# Designing a nanobody against NifZ

The target is the nitrogen fixation protein NifZ, from Pseudomonadota: MDIAQLQPGDMVFAAEDIISDGEVPGYPQGTLIAAAGTRGVLINTGHYEEYPDDEFYLVRFEKVSGDLGFPVGCWPDELRTEVTP

Our starting binder is a nanobody of 125 residues: QVQLVESGGGLVQPGGSLRLSCAASGFDIIYHRMNWVRQPPGKGLEWVSDISSSGGRTTYADSVEGRFTIIRDNDKKMVYLQMTSLKTEDTAVYYCARGLRLGSLDFSYSPLGYEGQGTQVTVSS

A model of the two together, with the target as the first chain:
Amino acid sequence: MDIAQLQPGDMVFAAEDIISDGEVPGYPQGTLIAAAGTRGVLINTGHYEEYPDDEFYLVRFEKVSGDLGFPVGCWPDELRTEVTP
Amino acid sequence: QVQLVESGGGLVQPGGSLRLSCAASGFDIIYHRMNWVRQPPGKGLEWVSDISSSGGRTTYADSVEGRFTIIRDNDKKMVYLQMTSLKTEDTAVYYCARGLRLGSLDFSYSPLGYEGQGTQVTVSS
């Protein structure tokens, strides 16, 4: 399934380690939000003027505890629809 | 104070090469994706390239892939755009921008932080 076909509530996975820059609430700068392969839930999608051909994704990744973390904005290349290549 | 200072623009002939520089200060570049975005005359902003915080992943707009290379030097807090095989349609003001990892998707705000004045690239015979 292409990531662009996903809808809110669908499962996604981190394609690479996702690190906070300090701008996302709930994750201090340098925090590992999601290691590559971590499962998350797609919350929302949208387009920015600078990226007319791509969607951006808001995701809550599973924490080690199993609970969902805080919402995190993700670039398209940071997500995939399968657990692992 | 977050600052991004672009330089290295100029007038070049089609087929020529140019290297743009971006000096960053006031923030820790190692935590940010870094981007080049350009504004052609009379048009809106057009994303060109980005590079992951570690430098391990680079991406390019289709229009520049194979011709442009984004490079970062985290120790020197510099980002570069090496441009080759330049075309007249590459004429634009080029901006360096840091990627912002946001906690919401509010389309009235850009996911890119612009702080500089840009650097003009003009490709003309």
């Amino acid at each position: 399934m292409d990531i662009a076909q996903l809808q809110p509530g669908d499962m996604v996975f981190a394609a690479e380690d996702i690190i906070s820059d300090g701008e996302v609430p709930g994750y201090p700068q340098g925090t590992l939000i999601a290691a590559a392969g971590t499962r998350g839930v797609l919350i929302n999608t949208g387009h920015y003027e600078e990226y007319p051909d791509d969607e951006f994704y808001l995701v809550r990744f599973e924490k080690v505890s199993g609970d969902l973390g805080f919402p995190v904005g993700c670039w398209p290349d940071e997500l995939r629809t399968e657990v692992t290549p | 104070q977050v600052q991004l200072v672009e330089s290295g623009g100029g007038l070049v002939q089609p087929g020529g090469s140019l290297r743009l520089s971006c000096a960053a200060s006031g923030f820790d570049i190692i935590y940010h994706r870094m981007n080049w975005v350009r504004q052609p005359p009379g048009k809106g902003l057009e994303w060109v390239s980005d590079i992951s915080s570690s430098g391990g992943r680079t991406t390019y707009a289709d229009s520049v892939e194979g011709r442009f290379t984004i490079i970062r030097d985290n120790d020197k807090k510099m980002v570069y755009l090496q441009m080759t095989s330049l075309k007249t349609e590459d004429t634009a003001v080029y901006y360096c921008a840091r990627g912002l990892r946001l906690g919401s998707l509010d389309f009235s705000y850009s996911p890119l932080g612009y702080e500089g004045q840009g650097t003009q690239v003009t490709v003309s015979s």

The site on NifZ combines acidic residues, including E16, D21, E23, E50, D77 and E78, with aromatic and aliphatic ones such as Y48, Y51, F56, L58 and W75. Every structure and every change in binding here is computed, not measured. Numbering runs sequentially along each chain and follows no antibody scheme. All mutations are in the binder, and each variant is compared with the best design so far, the parent sequence.

1. We begin around CDR2 with D50->I + R57->N. Binder D50 sits near the like charge of target D77, while R57 rests against D77 and forms a salt bridge with target E16. The pair is worth a look, because it is predicted to impair binding. The variant cannot be placed confidently on NifZ. Losing the bridge may cost more than relieving the repulsion gains.

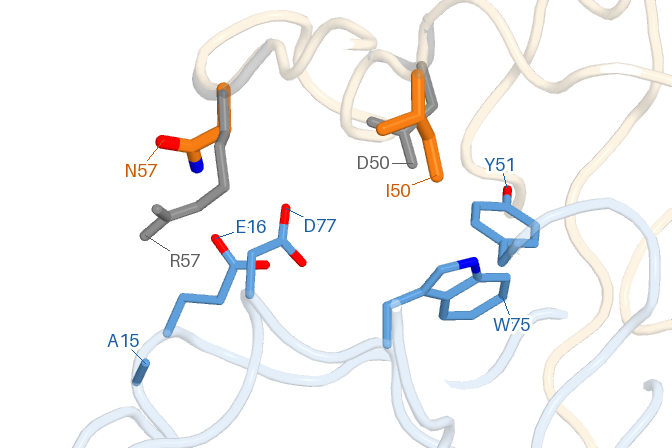
D50->I + R57->N laid onto the parent's pose near target E16, Y51, W75 and D77, with old side chains gray, new ones orange and target residues blue. Dashes in these pictures mark polar contacts in a single prediction; the discussion ignores those that don't recur across predictions.

2. Next comes H32->R + R101->E. In CDR1, H32 hydrogen-bonds to target D21. In CDR3, R101 pairs with target E78, bonds to the backbone of I19 and G73, and lies against I18, V72 and W75. The bottom line is far poorer predicted binding. No reliable pose emerges. Reversing a charge beside target E78 is a likely cause, though the histidine mutation may contribute.

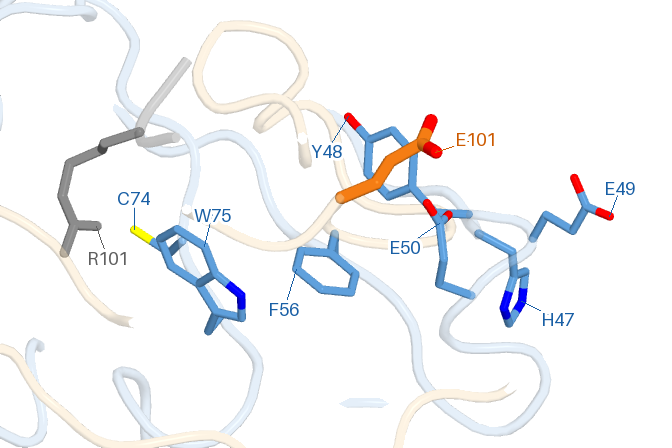
R101->E laid onto the parent's pose, with target Y48, E50, F56 and W75.

3. Now take Y31->V + F107->V + P111->G. Binder Y31 covers target I19, D21, Q29 and G30; F107 meets target G46, H47 and Y48; and P111 leans on target Y48 and F56. Note that these mutations weaken predicted affinity. V31 keeps only target D21, V107 has no lasting partner, and the G111 backbone bonds to target E50. Removing the rings probably leaves too little surface buried.

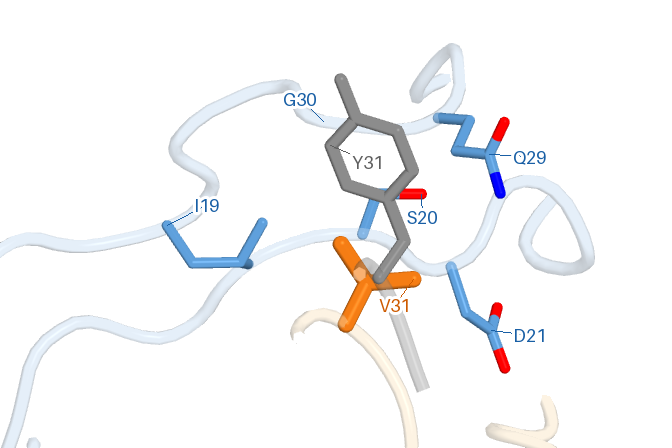
Y31->V beside target I19, D21, Q29 and G30.

4. R98->E + D106->E changes CDR3, where R98 forms a salt bridge with target E23 and D106 grazes target Y48. This one merits a look because modelled binding is impaired. There is no dependable pose to inspect, but a glutamate facing target E23 would plausibly turn attraction into repulsion.

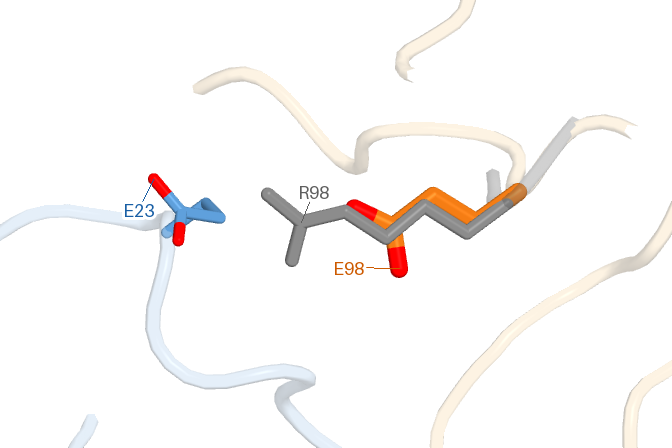
R98->E with target E23.

5. Consider G99->D + L105->F. Binder G99 lightly touches target D21 and W75, and L105 nestles among target N44, T45, Y48, F56, Y57 and L58. Bottom line on this pair: much poorer computed binding. The complex is too uncertain to read. An aspartate near target D21 could bring crowding and repulsion, but we cannot separate that from the larger ring at 105.

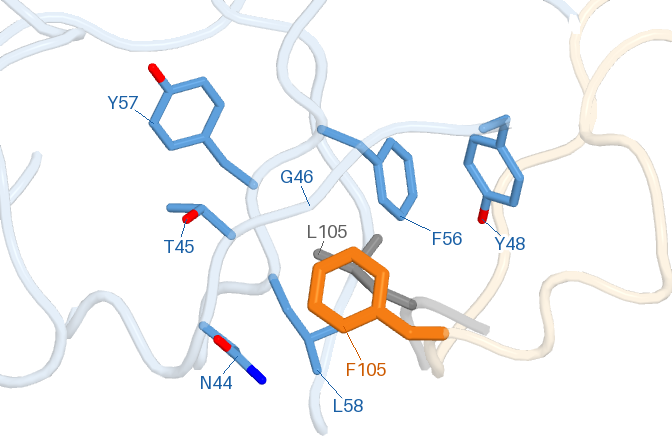
L105->F with target N44, Y48, F56 and L58.

6. We turn to R101->S + G103->Y + Y109->I. Binder R101 holds its network around target E78, G103 skims target V24, P25, L58 and P71, and Y109 brushes target Y48. Note here that expected affinity falls sharply. No convincing arrangement is found. Serine presumably cannot replace arginine's reach and charge, and tyrosine may not fit where glycine sits.

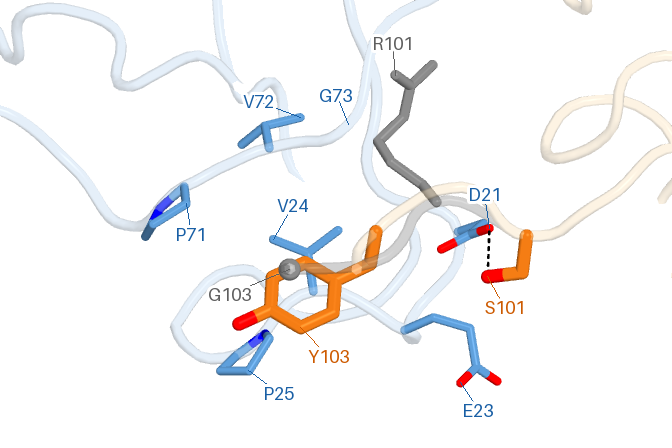
R101->S + G103->Y among target D21, V24, P25, P71 and G73.

7. In T59->R + R98->D + R101->V, the threonine just reaches target D77, while the arginines pair with target E23 and E78 respectively. The combination deserves a look, because it severely impairs predicted binding. Its placement is unresolved. A new arginine elsewhere apparently cannot make up for removing those in CDR3.

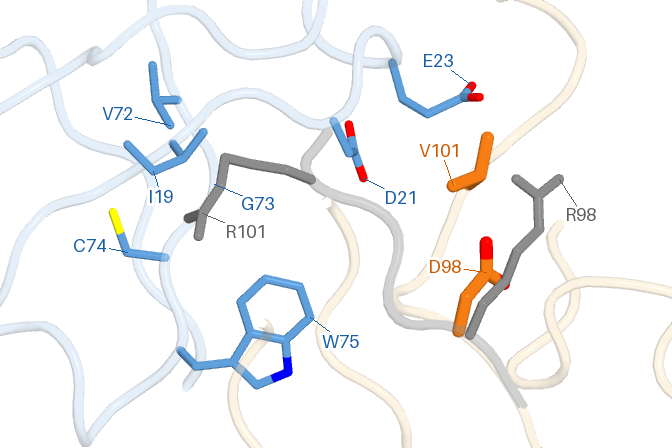
R98->D + R101->V laid onto the parent's pose, with target D21, E23, G73 and W75.

8. Next is L105->E + D106->N + S110->N. Binder L105 occupies the patch around target F56 and L58, D106 grazes target Y48, and S110 hydrogen-bonds to target E50. The upshot is that predicted binding is about the same. E105 now meets target P25, and both asparagines make only glancing contact. Binder F107 picks up target N44 and F56, which may compensate for the leucine. The parent sequence stays.

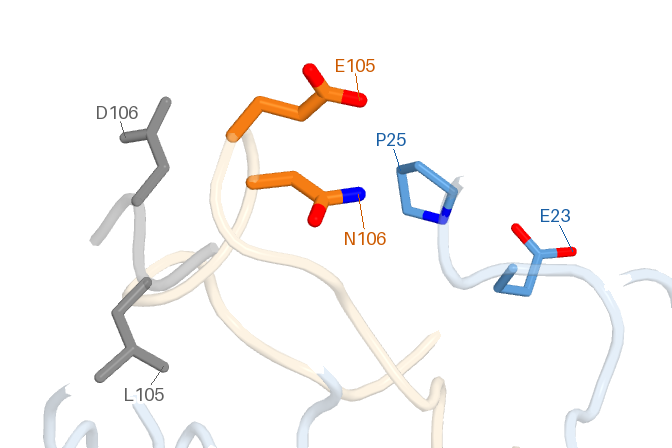
L105->E + D106->N near target E23 and P25, with the old binder laid onto the new pose.

9. L105->R + S110->F alters the same leucine on the target's strands and the same serine bonded to target E50. Note that this leaves modelled affinity roughly as it is. R105 retains target L58, while F110 lies against target Y48 and F56 and makes a backbone bond with H47. The new aromatic packing may offset what is lost. Neither mutation is kept.

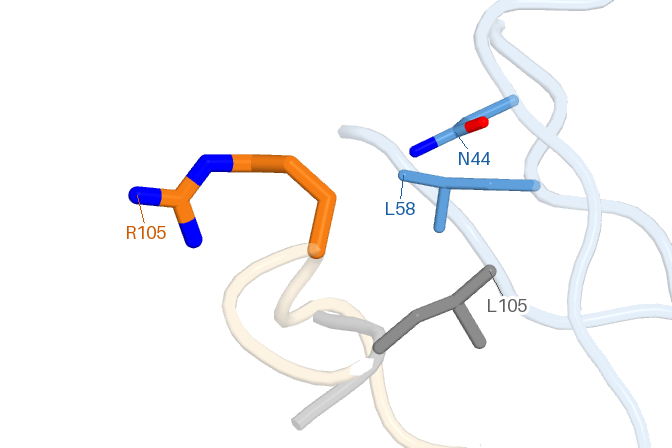
L105->R near target N44 and L58, with the old binder laid onto the new pose.

10. S108->G + G113->A changes CDR3 residues that have no persistent contact with NifZ. It is worth a look, because it improves predicted binding, and it becomes the parent sequence. Neither new residue engages the target, and binder L105 and F107 actually shed some packing. The contacts do not explain the gain; altered loop preferences are one possibility.

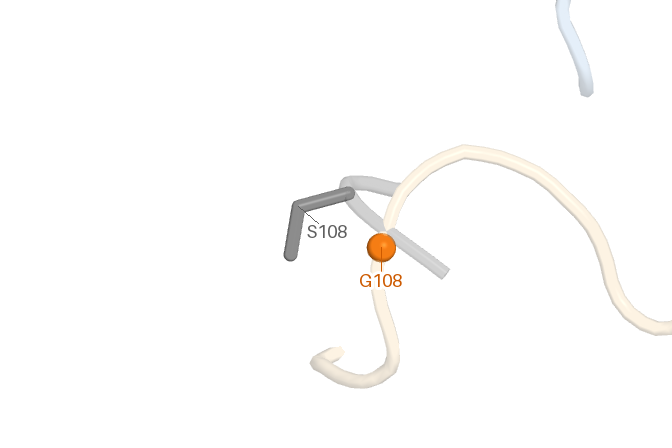
S108->G, with no target residue close enough to draw.

11. Now we have S53->A + S104->A. In CDR2, S53 has no regular partner, and in CDR3, S104 only brushes target L58. Bottom line: improved computed binding, so both alanines carry forward. Their contacts are essentially those of the serines, which leaves the reason open.

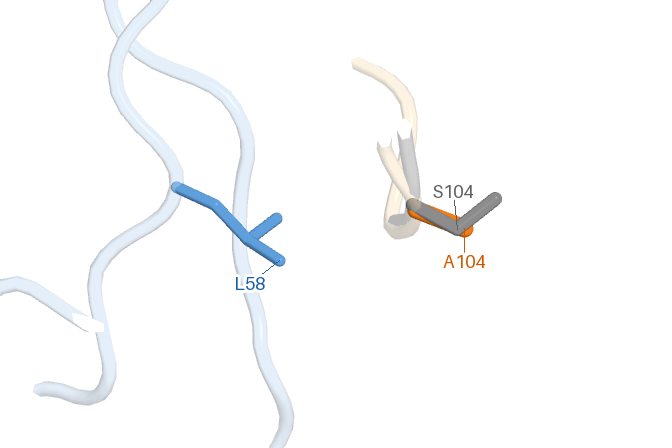
S104->A beside target L58.

12. Take R33->M + L102->Y. Binder R33 lies against target W75 and pairs with D77, while L102 touches target F56 and bonds backbone to backbone with G73. Note that predicted affinity is greatly weakened. We get no trustworthy pose. Methionine cannot keep the salt bridge, and tyrosine may disturb the backbone pairing; either could be responsible.

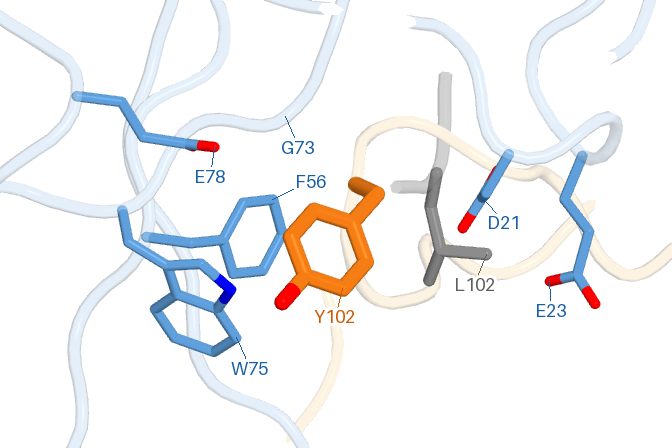
L102->Y with target F56, G73, W75 and E78.

13. With L102->N + L105->I, we change the leucine at target F56 and G73 and the one spanning target N44, T45, G46, F56 and L58. This bears a look because it impairs modelled binding. The binder shifts, putting N102 against target E23 and I105 against target Y48 and Y51, while binder H32 and W47 lose their bonds to target D21 and E50. A change in CDR3 seems to unsettle the wider interface.

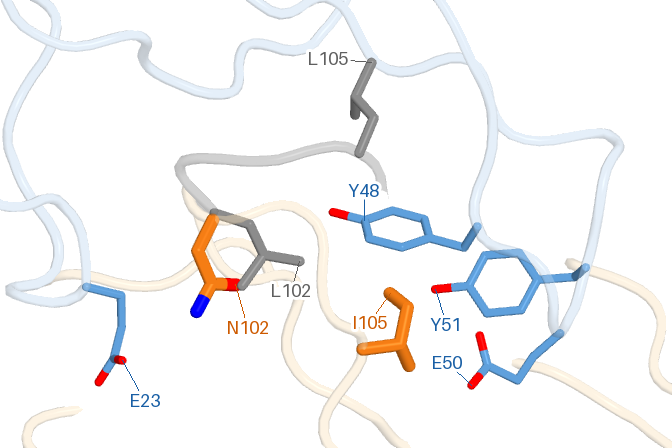
L102->N + L105->I near target E23, Y48 and Y51, with the old binder laid onto the new pose.

14. In I30->Q + L100->V, the CDR1 isoleucine has no sustained contact and the CDR3 leucine rests on target E23. The bottom line is that expected binding is essentially unaffected, and the parent sequence stands. Q30 remains free and V100 still reaches target E23, suggesting that a shorter side chain suffices, although contacts shift at binder H32 and R101.

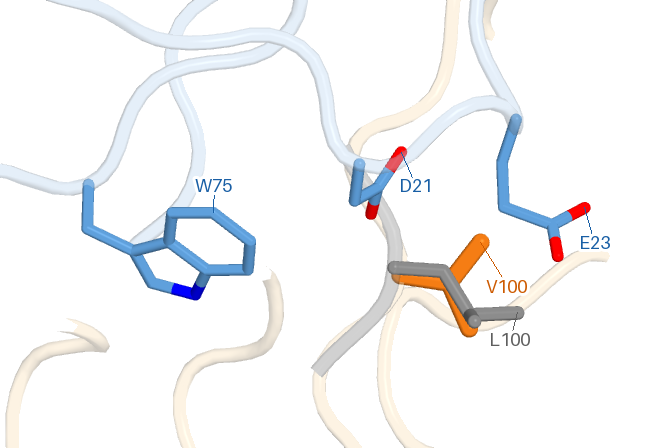
L100->V with target D21, E23 and W75.

15. Next comes S54->V + L105->E + S110->G. Binder S54 has no stable partner, L105 covers the strand patch around target F56, and S110 now only grazes target E50. Note that this improves predicted affinity, giving a new parent sequence. V54 and E105 make no lasting contact, and G110 skims target Y48. Elsewhere, binder R33 gains a salt bridge to target E78, and R57 gains one to target D77. The binder may settle better against these acids, but no single mutation can take the credit.

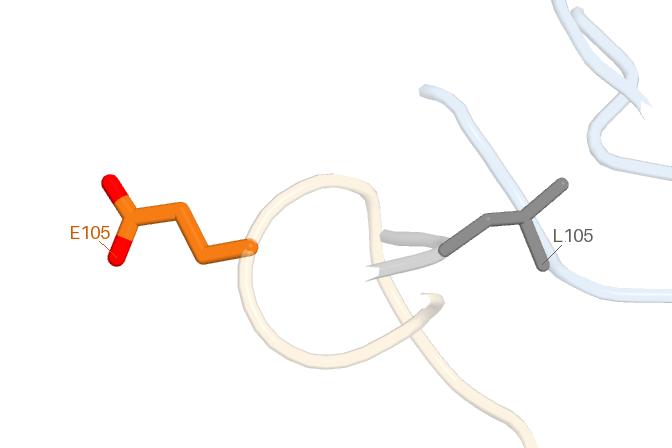
L105->E with the old binder laid onto the new pose and no target residue near enough to draw.

16. R98->G + D106->S changes residues facing target E23, the arginine through a salt bridge and the aspartate only marginally. It is worth a look, because computed binding is badly impaired. Neither replacement holds on to NifZ, and binder R33 loses target E78 while W47 loses target E50. The missing charge and a looser CDR3 base are plausible causes.

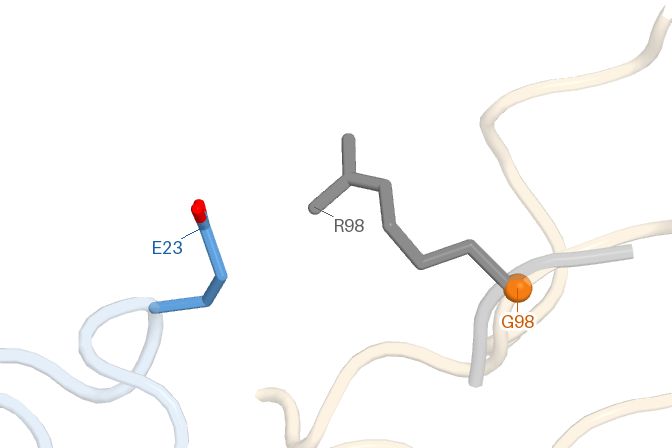
R98->G with target E23.

17. Consider G103->V + Y114->F. Binder G103 lies lightly against target V24, P25, L58 and P71, and Y114 both touches and hydrogen-bonds to target E50. Bottom line on these: far poorer predicted binding. V103 meets target F56, F114 merely brushes target Y51, and binder H32, R33 and W47 lose polar contacts. Valine may distort the loop, while phenylalanine lacks the hydroxyl for the bond to target E50.

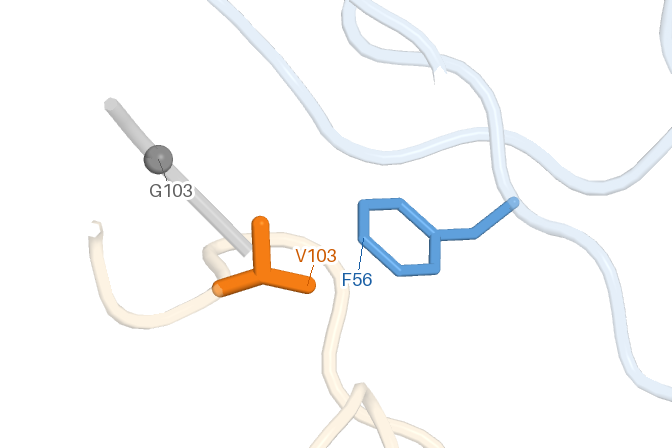
G103->V near target F56, with the old binder laid onto the new pose.

The best design overall is variant 15, which carries S53->A + S54->V + S104->A + L105->E + S108->G + S110->G + G113->A. It has a confidently modelled interface and is predicted to bind far better than the start.

Here is its sequence: QVQLVESGGGLVQPGGSLRLSCAASGFDIIYHRMNWVRQPPGKGLEWVSDISAVGGRTTYADSVEGRFTIIRDNDKKMVYLQMTSLKTEDTAVYYCARGLRLGAEDFGYGPLAYEGQGTQVTVSS

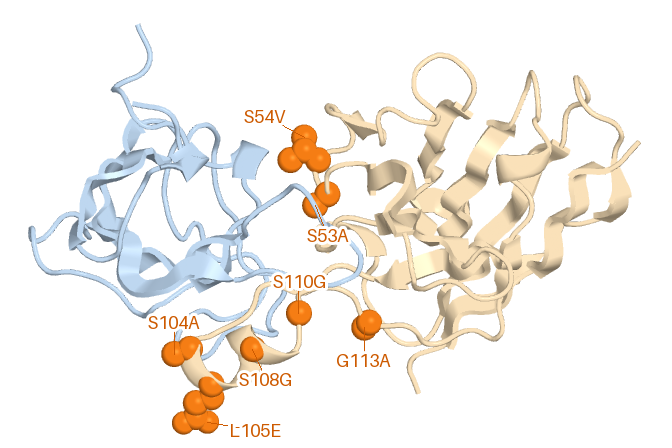
The final complex, with the target pale blue, the binder pale orange and side chains that differ from the start as orange spheres.

So what does NifZ want from a binder? The predictions favor arginines facing its acids: binder R33 at target D77 and E78, R57 at target E16 and D77, R98 at target E23, and R101 at target E78. Hydrogen bonds support them, from binder H32 to target D21, from Y114 to target E50, and from the backbone of R101 and L102 to target V24 and G73.

They also favor rings for packing. Binder Y31 covers the target loop around Q29, framework W47 meets target E50 and Y51, and P111 sits against target Y48, F56 and W75. Binder F107 ends up on the strand patch first occupied by L105, which may be why position 105 tolerates a charged residue. The gains come with mostly small residues around these anchors, alanine at binder 53, 104 and 113 and glycine at 108 and 110.

The predictions argue against removing the interface arginines, placing acids opposite the target's acids, stripping away the rings, replacing binder L102 or enlarging binder G99 and G103. Because mutations always come in groups here, each of these preferences remains an inference.